Engineer: This site on a bacterial CoA-binding domain-containing protein mixes greasy helical surface with acidic and basic side chains. How can a small helical binder cover the one while satisfying the other?

The target sequence is: MSERETPSGRLIENEEELAAIVRAMRTIAVVGMKGDDRPDESAHAIPALLQARGCRVIPVNPKLERALGERAWPALAAIPEPFDLVDVFRRIDVIPALADEILALPADRRPRVVWLQSGIRHDEAAARLTAAGIDVVQDACLGIYGSRYLPPPAG

The starting minibinder, 90 residues long, is: DELEEKIRRMEEKISRMFRILKRLLDRSDDRDTPAAQERRFIFKEMMKYVARKMRRRRRRRDDDDDDDRAVLRDFIWLYGMVLPFLEELQ

A model of the two together, with the target as the first chain:
């Protein structure tokens, strides 16, 4: 009798909704993050920009122990705290497996948003995520939107 | 038609502005500061974003007006961000 409808997530392309996501995000799990030895790569420079602007950055990469002063984790399931958004720097062919990993998380540990960085688009995986109630951004630079919509760095 | 013409004029303006800003950023004495590095990174990322949106628009034969409006908005935002920086470098 008391079946609950879980609202579907959406593919987010509208500027106002992108701005709302960026203004609301606080804790970001960065999948495919690079270490401090790669400061010029987008997968390091963008998380650094977000951290400087007040976001908590959780590096996720099995080959990484630490980055930006934070302990890195080998997988999303290993993170011992909630995260709002998964920021993805992975090649397109592994996105279906990443979607599997996200959907295997307990429902109360899943991110509200999965953000696929510039050049990363996988419509089938995005549809699986949205069917599970997760909003998806594809082929967009979180660094640009962070620079535009987050407060400037303190100090 | 009016939107298309406005976008074309803005593209020309942004092109000139990119050329000027690139020259100024390449000559800045503060190139090694974290603020300057972030500005350069965001500039390069915005250029890639604009180029990618323009390639998609050309491939789709004008059937994606929302992309054009987004590109125009990003040009306007970039221009507003750049102008105070140019004034400070004088």
């Amino acid at each position: 009798m008391s079946e609950r409808e879980t609202p579907s997530g959406r593919l987010i392309e509208n500027e106002e909704e992108l701005a709302a996501i960026v203004r609301a995000m606080r804790t970001i799990a960065v999948v495919g993050m690079k270490g401090d030895d790669r400061p010029d790569e987008s997968a390091h420079a963008i998380p650094a920009l977000l951290q400087a602007r007040g976001c908590r950055v959780i590096p996720v990469n099995p080959k990484l122990e630490r980055a930006l002063g934070e302990r890195a984790w080998p997988a999303l399931a290993a993170i011992p705290e909630p995260f709002d958004l998964v920021d993805v720097f992975r090649r397109i062919d592994v996105i279906p497996a990443l979607a599997d990993e996200i959907l295997a998380l307990p429902a109360d540990r899943r991110p509200r948003v999965v953000w696929l960085q510039s050049g990363i688009r996988h419509d089938e995986a995005a549809a699986r995520l949205t069917a599970a109630g997760i909003d998806v951004v594809q082929d967009a630079c979180l660094g640009i939107y962070g620079s535009r919509y987050l407060p400037p760095p303190a100090g | 038609d009016e939107l298309e013409e406005k976008i074309r004029r803005m593209e020309e303006k942004i092109s000139r502005m990119f050329r000027i800003l690139k020259r100024l950023l390449d000559r800045s004495d503060d190139r090694d500061t974290p603020a300057a590095q972030e500005r350069r990174f965001i500039f390069k990322e915005m250029m890639k974003y604009v180029a990618r949106k323009m390639r998609r628009r050309r491939r789709r034969r004008d059937d994606d007006d929302d992309d054009d409006r987004a590109v125009l908005r990003d040009f306007i935002w970039l221009y507003g961000m750049v102008l105070p920086f140019l004034e400070e470098l004088q």

Analyst: Burying nonpolar surface generally pays, provided the shapes fit and no charge is stranded. Every structure and outcome we discuss is a model's prediction, with no experiment behind it. Mutations are always in the binder, and each mutant is compared with the parent sequence, the best design so far.

Engineer: The first mutant combines Ile42Phe and Arg56Glu in helix 2 with Arg73Thr and Asp74Pro in helix 3. Ile42 rests on the target's Leu49, Ile144 and Ser147, and Arg56 pairs with its Asp139, close to Arg121. The other two have no lasting contact. Is it predicted to bind more strongly?

Analyst: No, more weakly, and it has no reliable placement on the target. A bulky ring, a reversed charge and a proline within a helix are all plausible causes.

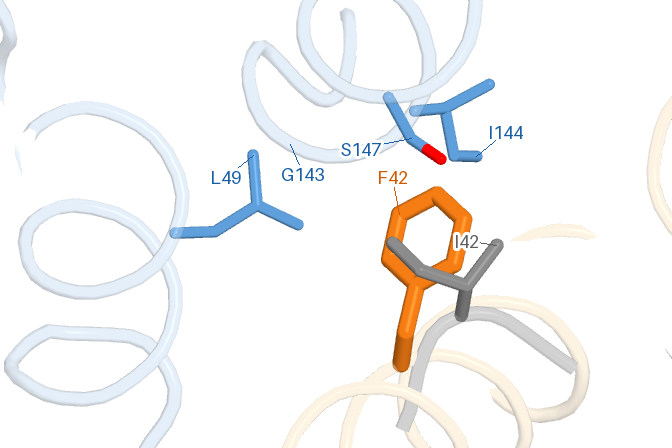
Ile42Phe beside the target's Leu49, Gly143, Ile144 and Ser147, with the old side chain gray, the new one orange and target residues blue. Here and below, any dashes link polar atoms that lie close in one sampled model; the text goes by what most predictions agree on, which may be fewer bonds.

Engineer: Next come Glu45Met, Arg52Tyr and Arg73Asn. In helix 2, Glu45 hydrogen-bonds to the target's Ser42 and lies against Cys141 and Ile144, while Arg52 hydrogen-bonds to its Ser118 and pairs with Asp139. Arg73 is free. Will the modelled binder engage more strongly?

Analyst: No, less strongly, with an uncertain binding position. Giving up two polar anchors together may be responsible.

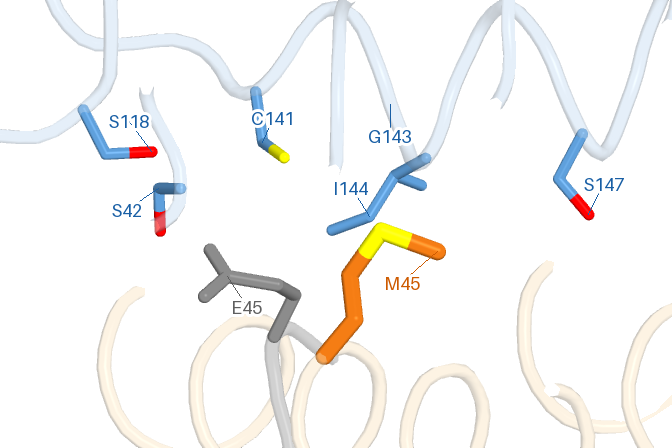
Glu45Met, laid onto the earlier pose, near the target's Ser42, Cys141 and Ile144.

Engineer: Take Glu38Trp, Arg52Asn and Arg56Lys. Glu38, in helix 2, touches the target's Leu49 and forms a salt bridge with its Arg53, and both binder arginines pair with its Asp139. Is this bad news for predicted binding?

Analyst: Neither good nor bad, so the parent sequence stays. The binder sits differently, with Trp38 and Asn52 holding nothing and Lys56 grazing the target's Asp40. The new arrangement may offset the lost salt bridges.

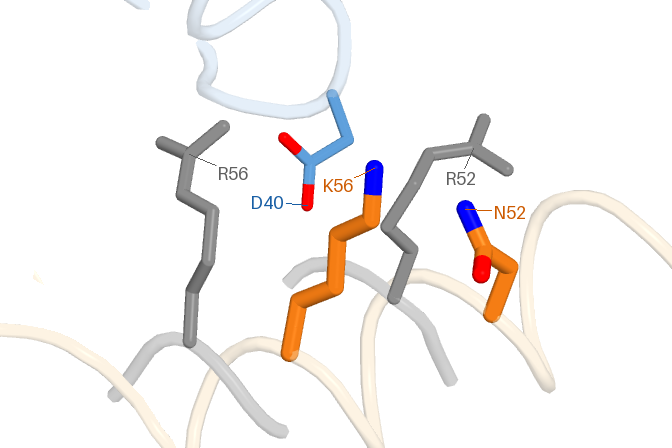
Arg52Asn and Arg56Lys near the target's Asp40, with the old binder laid onto the new pose.

Engineer: Judge Asp74Tyr, at a helix 3 position with no persistent contact. Does predicted binding drop?

Analyst: No, it holds steady. The tyrosine finds no partner either, which probably explains the indifference.

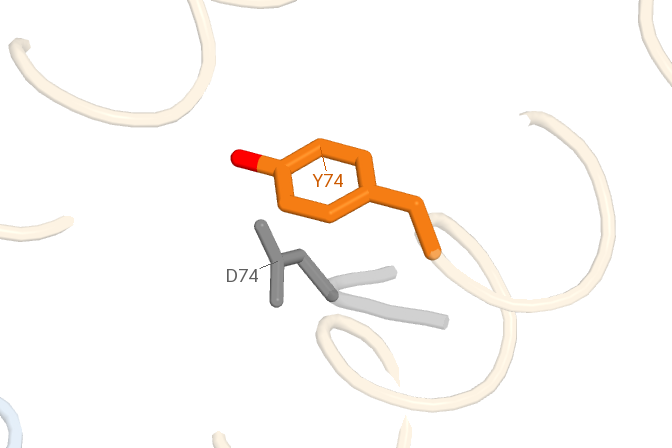
Asp74Tyr, with the old binder laid onto the new pose and no target residue near enough to draw.

Engineer: Now Glu38Lys, Phe41Asn, Tyr49Phe and Arg73Tyr. Glu38 pairs with the target's Arg53, and Phe41, in helix 2, covers its Ser42, Ala45 and Ile46. The binder's Tyr49 and Arg73 hold nothing. Is stronger binding predicted?

Analyst: No, it appears weaker, and no dependable pose emerges. Lysine could repel the target's Arg53, and asparagine would cover a greasy patch poorly, but the mutations cannot be separated.

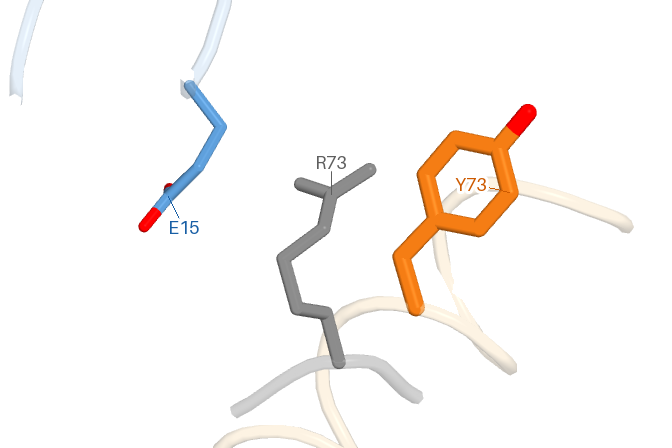
Arg73Tyr, laid onto the earlier pose, near the target's Glu15.

Engineer: Ile42Val alone trims the side chain resting on the target's Leu49, Ile144 and Ser147. Will the predicted grip tighten?

Analyst: No, it stays about the same. Valine only brushes those residues and Gly143. It keeps isoleucine's branched, nonpolar character, which seems enough here, though it is not adopted.

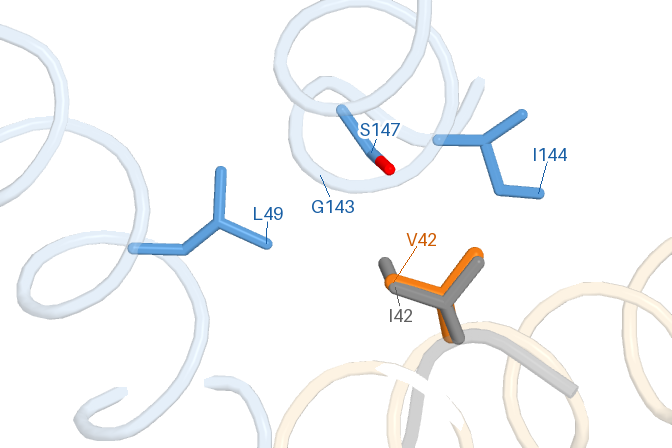
Ile42Val beside the target's Leu49, Gly143, Ile144 and Ser147.

Engineer: Arg52Lys changes the residue that reaches the target's Ser118 and Asp139. Is that bad news for the modelled binding?

Analyst: Yes, and the binder's position becomes doubtful. Lysine keeps the charge but may not bridge both partners as arginine's broad guanidinium group does. Still, the Arg52Asn combination held level in another pose, so arginine may matter only in this arrangement.

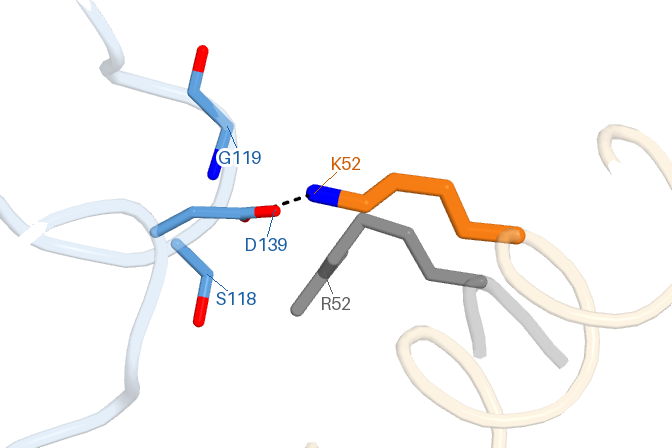
Arg52Lys near the target's Ser118, Gly119 and Asp139.

Engineer: Judge Glu38Trp by itself, replacing the partner of the target's Leu49 and Arg53. Does computed binding fall?

Analyst: No, it holds, and the parent sequence is unchanged. Tryptophan makes no lasting contact and the binder shifts, as in the earlier mutant containing it. The salt bridge seems dispensable when another pose is available.

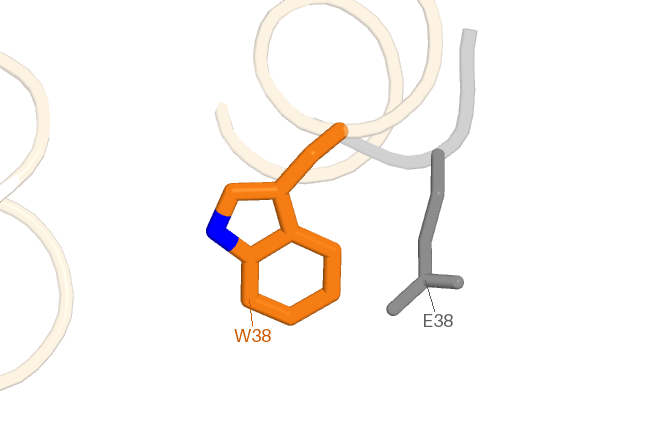
Glu38Trp, with the old binder laid onto the new pose and no target residue within drawing range.

Engineer: Pro84Glu lies in helix 3, where the proline has no steady hold on the target. Is this mutant predicted to bind more strongly?

Analyst: Yes, much more strongly, and it becomes the parent sequence. Glu84 forms a salt bridge with the target's Arg148. The binder's Trp77 also gains a backbone hydrogen bond with Arg148, and both leans on and hydrogen-bonds to the target's Tyr149. Removing proline probably regularizes the helix, while the acid supplies a complementary charge.

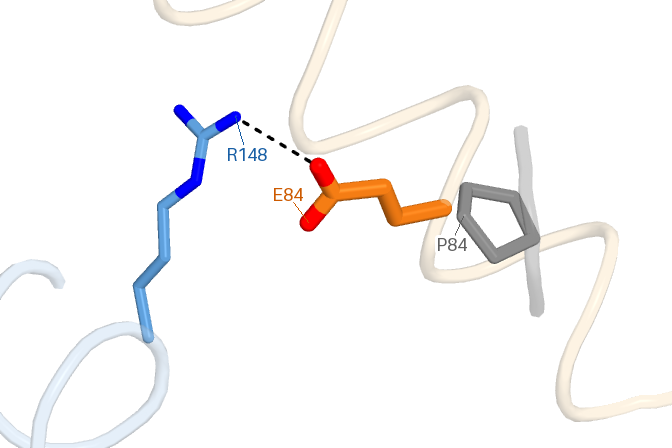
Pro84Glu and the target's Arg148, with the old binder laid onto the new pose.

Engineer: Consider Ile42Leu, Arg52Tyr, Lys53Met and Glu84Ala. Ile42 now meets the target's Leu49, Gly143 and Ser147, and Arg52 its Ser118. Lys53, in helix 2, pairs with its Asp139 near Arg121, and Glu84 with its Arg148. Will the modelled binder hold more tightly?

Analyst: No, less tightly, and in a different pose. Leu42 and Ala84 hold nothing, while Met53 lies against the target's Asp40 and Tyr52 just reaches it. Losing salt bridges on both helices is a likely contributor.

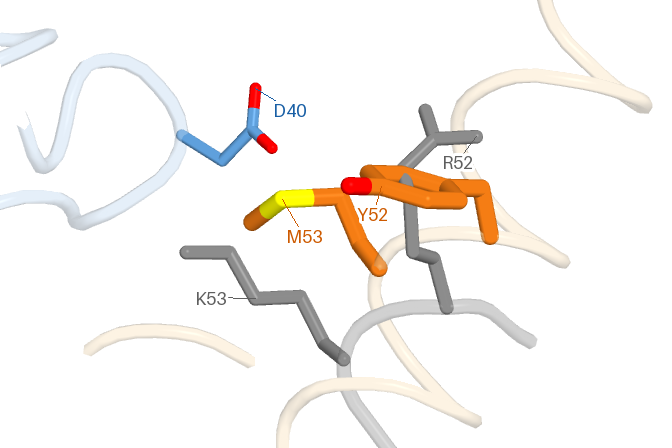
Arg52Tyr and Lys53Met near the target's Asp40, with the old binder laid onto the new pose.

Engineer: Gly80Ser changes a helix 3 glycine that only skims the target's Arg148. Is it bad news for predicted binding?

Analyst: No, it is good news, and it carries forward. Ser80 hydrogen-bonds to Arg148. The binder's Asp74 gains a backbone hydrogen bond with the target's Glu15, though Lys53 loses its salt bridge. A side chain here probably helps by offering the arginine a partner and steadying the helix.

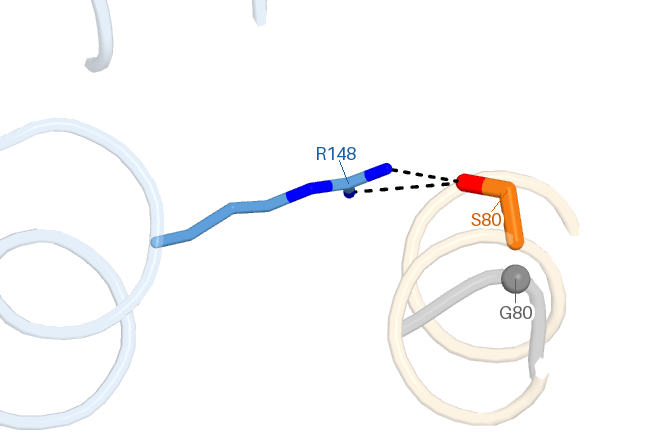
Gly80Ser beside the target's Arg148.

Engineer: Judge Trp77Phe, Ser80Glu and Met81Val, all in helix 3. Trp77 contacts the target's Glu15, Ile144, Tyr145, Arg148 and Tyr149, with hydrogen bonds to the last two. Ser80 bonds to Arg148, and Met81 touches Ile144 and Arg148. Does predicted binding drop?

Analyst: No, it climbs, and all three join the parent sequence. Phe77 gives up Tyr149 and the hydrogen bonds but keeps the other packing, and Val81 retains only Ile144. Glu80 forms a salt bridge with Arg148, despite sitting near the target's acidic Glu15. The binder's Arg73 now pairs with the target's Glu13, Lys53 regains Asp139 and Ile42 regains Ile144, while Asp74 leaves Glu15. Better charge pairing may outweigh the losses, but no single mutation can take the credit.

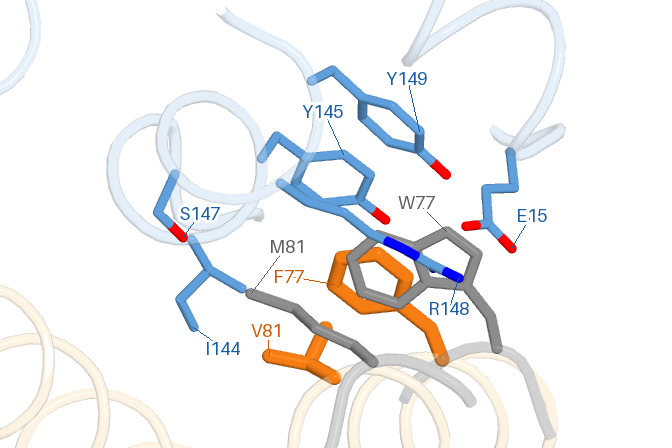
Trp77Phe and Met81Val among the target's Glu15, Ile144, Tyr145, Arg148 and Tyr149.

Engineer: Next are Ala36Gly, Arg40Lys and Phe41Leu in helix 2, with Asp63Val in a loop. Only Phe41 has regular contacts, with the target's Ser42, Ala45 and Ile46. Is stronger binding expected?

Analyst: Yes, it appears stronger, and all four are kept. Leu41 trades the target's polar Ser42 for its Leu49, keeping Ala45 and Ile46, and the binder's Glu45 now reaches Ile46 too. A better nonpolar fit is plausible, although the other three mutations, still out of contact, could act indirectly.

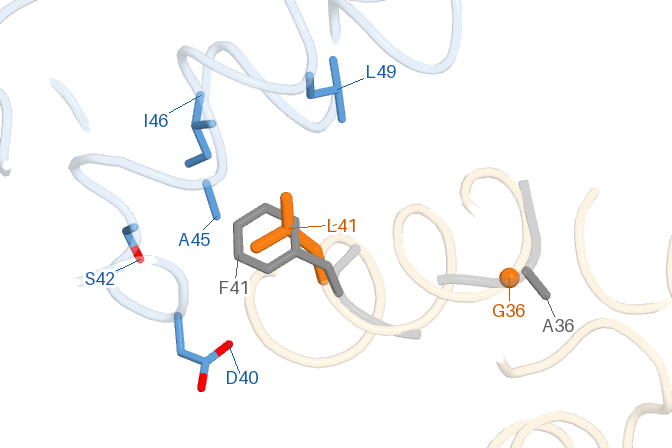
Phe41Leu and Ala36Gly, with the target's Ser42, Ala45, Ile46 and Leu49.

Engineer: Take Glu38Ile, Ile42Val, Glu45Asp and Glu80Met. Glu38 and Glu80 pair with the target's Arg53 and Arg148. Ile42 sits between its Leu49 and Ile144, and Glu45 bonds to its Ser42 while touching Ile46, Cys141 and Ile144. Will predicted engagement strengthen?

Analyst: No, it weakens greatly, leaving no trustworthy pose. Valine at 42 was tolerated earlier, so suspicion leans toward the shortened acid at 45, the two lost salt bridges, or their combined effect.

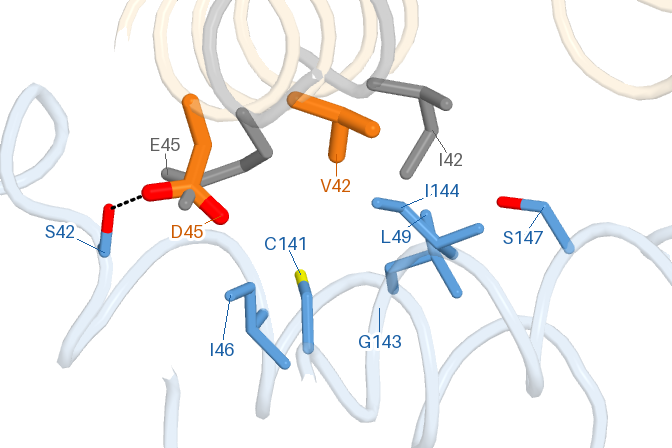
Ile42Val and Glu45Asp near the target's Ser42, Ile46, Leu49, Cys141 and Ile144.

Engineer: Leu78His alters a helix 3 leucine that lies against the target's Ile144. Is that bad news for computed binding?

Analyst: Yes, very bad. Histidine scarcely reaches Ile144, and the binder's Arg73 loses its salt bridge to the target's Glu13. A polar ring probably cannot replace leucine's greasy fit.

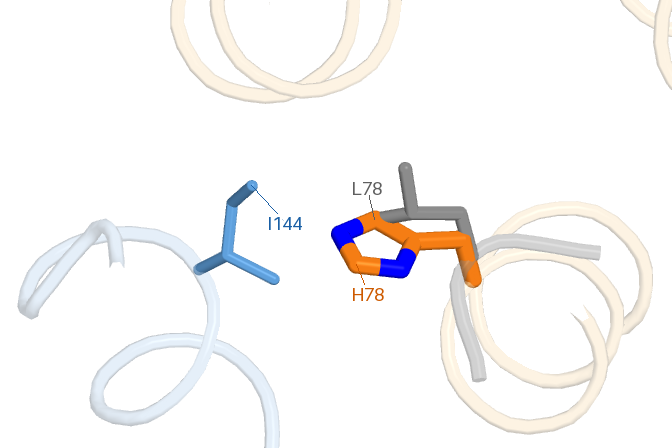
Leu78His beside the target's Ile144.

Engineer: Judge Asp1Ser, at the binder's loop-like tip, which has no stable target contact. Does predicted binding decline?

Analyst: No, it holds steady, and the parent sequence stands. Serine makes no contact either, so this position seems to matter little.

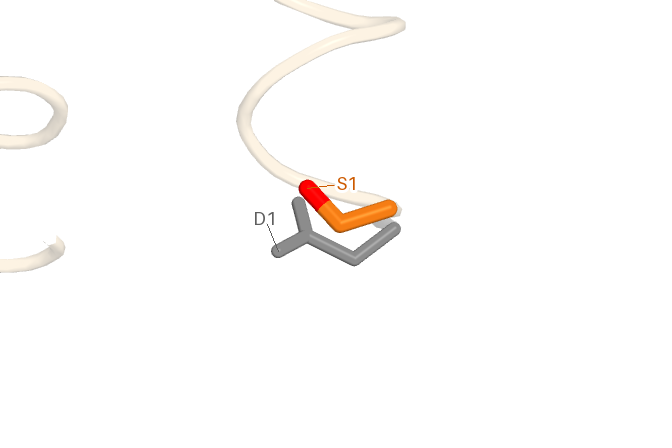
Asp1Ser, with no target residue close enough to show.

Engineer: Phe77Leu replaces the ring nestled against the target's Glu15, Ile144, Tyr145 and Arg148. Is the mutant predicted to bind more strongly?

Analyst: No, far more weakly. Leucine keeps only Tyr145 and Arg148. The binder's Asp74 gains a hydrogen bond to Tyr145, but Arg73 lets go of the target's Glu13. Tryptophan and phenylalanine both span this surface, suggesting it needs a broad aromatic face.

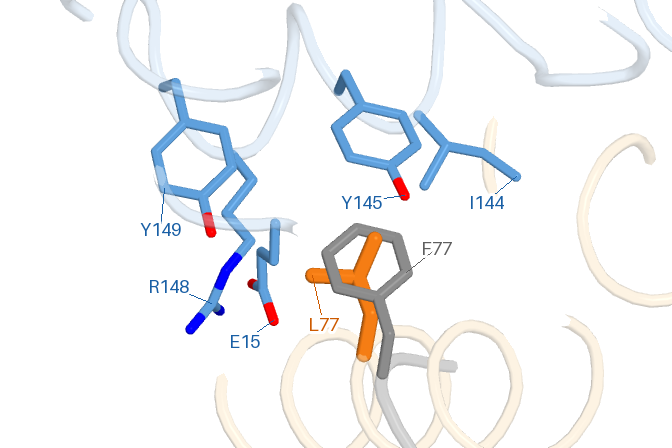
Phe77Leu among the target's Glu15, Ile144, Tyr145, Arg148 and Tyr149.

Engineer: Ile42Tyr changes the side chain against the target's Leu49, Gly143, Ile144 and Ser147. Will the modelled binder engage more strongly?

Analyst: No, much less strongly. Tyrosine keeps all but Gly143, yet its neighbours are disturbed. Leu41 loses the target's Ile46, and Glu45 leans onto its Ser42, ceding Cys141 and Ile144 to the binder's Tyr49. The ring probably takes too much room, which would also fit the earlier Ile42Phe combination.

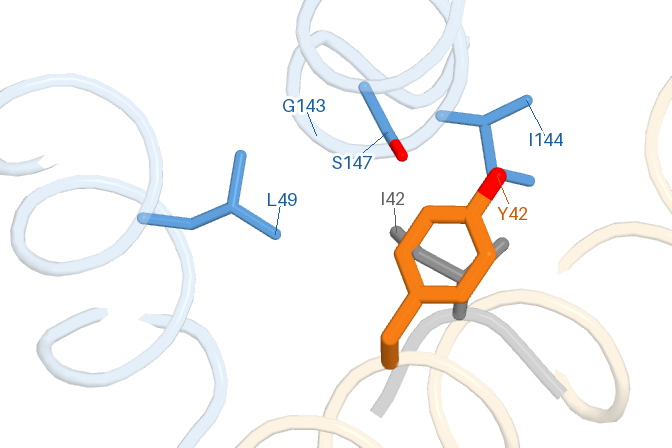
Ile42Tyr beside the target's Leu49, Gly143, Ile144 and Ser147.

Engineer: Which design comes out best overall?

Analyst: The one carrying Ala36Gly, Arg40Lys, Phe41Leu, Asp63Val, Trp77Phe, Gly80Glu, Met81Val and Pro84Glu. It is predicted to bind far better than the start, with a confidently modelled interface.

Its sequence is: DELEEKIRRMEEKISRMFRILKRLLDRSDDRDTPAGQERKLIFKEMMKYVARKMRRRRRRRDVDDDDDRAVLRDFIFLYEVVLEFLEELQ

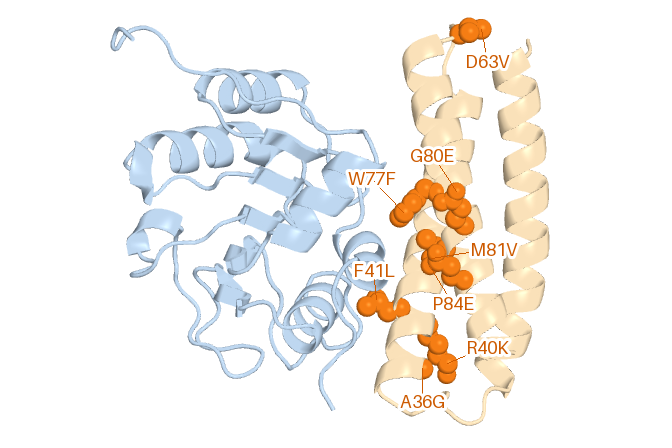
The whole final complex, with the target pale blue, the binder pale orange and side chains that differ from the start as orange spheres.

Engineer: So what does this target want from a binder?

Analyst: The predictions favor a nonpolar core bordered by matched charges. On helix 2, that means leucine at 41 over the target's Ala45, Ile46 and Leu49, and a compact branched residue at 42. Met46 and Leu78 cover the target's Ile144 from the two helices, beside an aromatic residue at 77 that also reaches its Tyr145.

Around that core, they favor glutamates at 80 and 84 facing the target's Arg148, Glu45 bonding to its Ser42, Arg52 and Lys53 facing its Asp139, and Arg73 facing its Glu13. Glu38 pairs with its Arg53 but seemed replaceable early on. Support for positions 41, 45, 53 and 73, and for glutamate at 80, comes only from contacts and combined mutations, and for Met46 from contacts alone.

The predictions disfavor proline or glycine along the contacting stretch of helix 3, a bulky ring at 42, a polar ring at 78 and leucine at 77. Even a swap that preserves charge, such as lysine for Arg52, can cost predicted binding.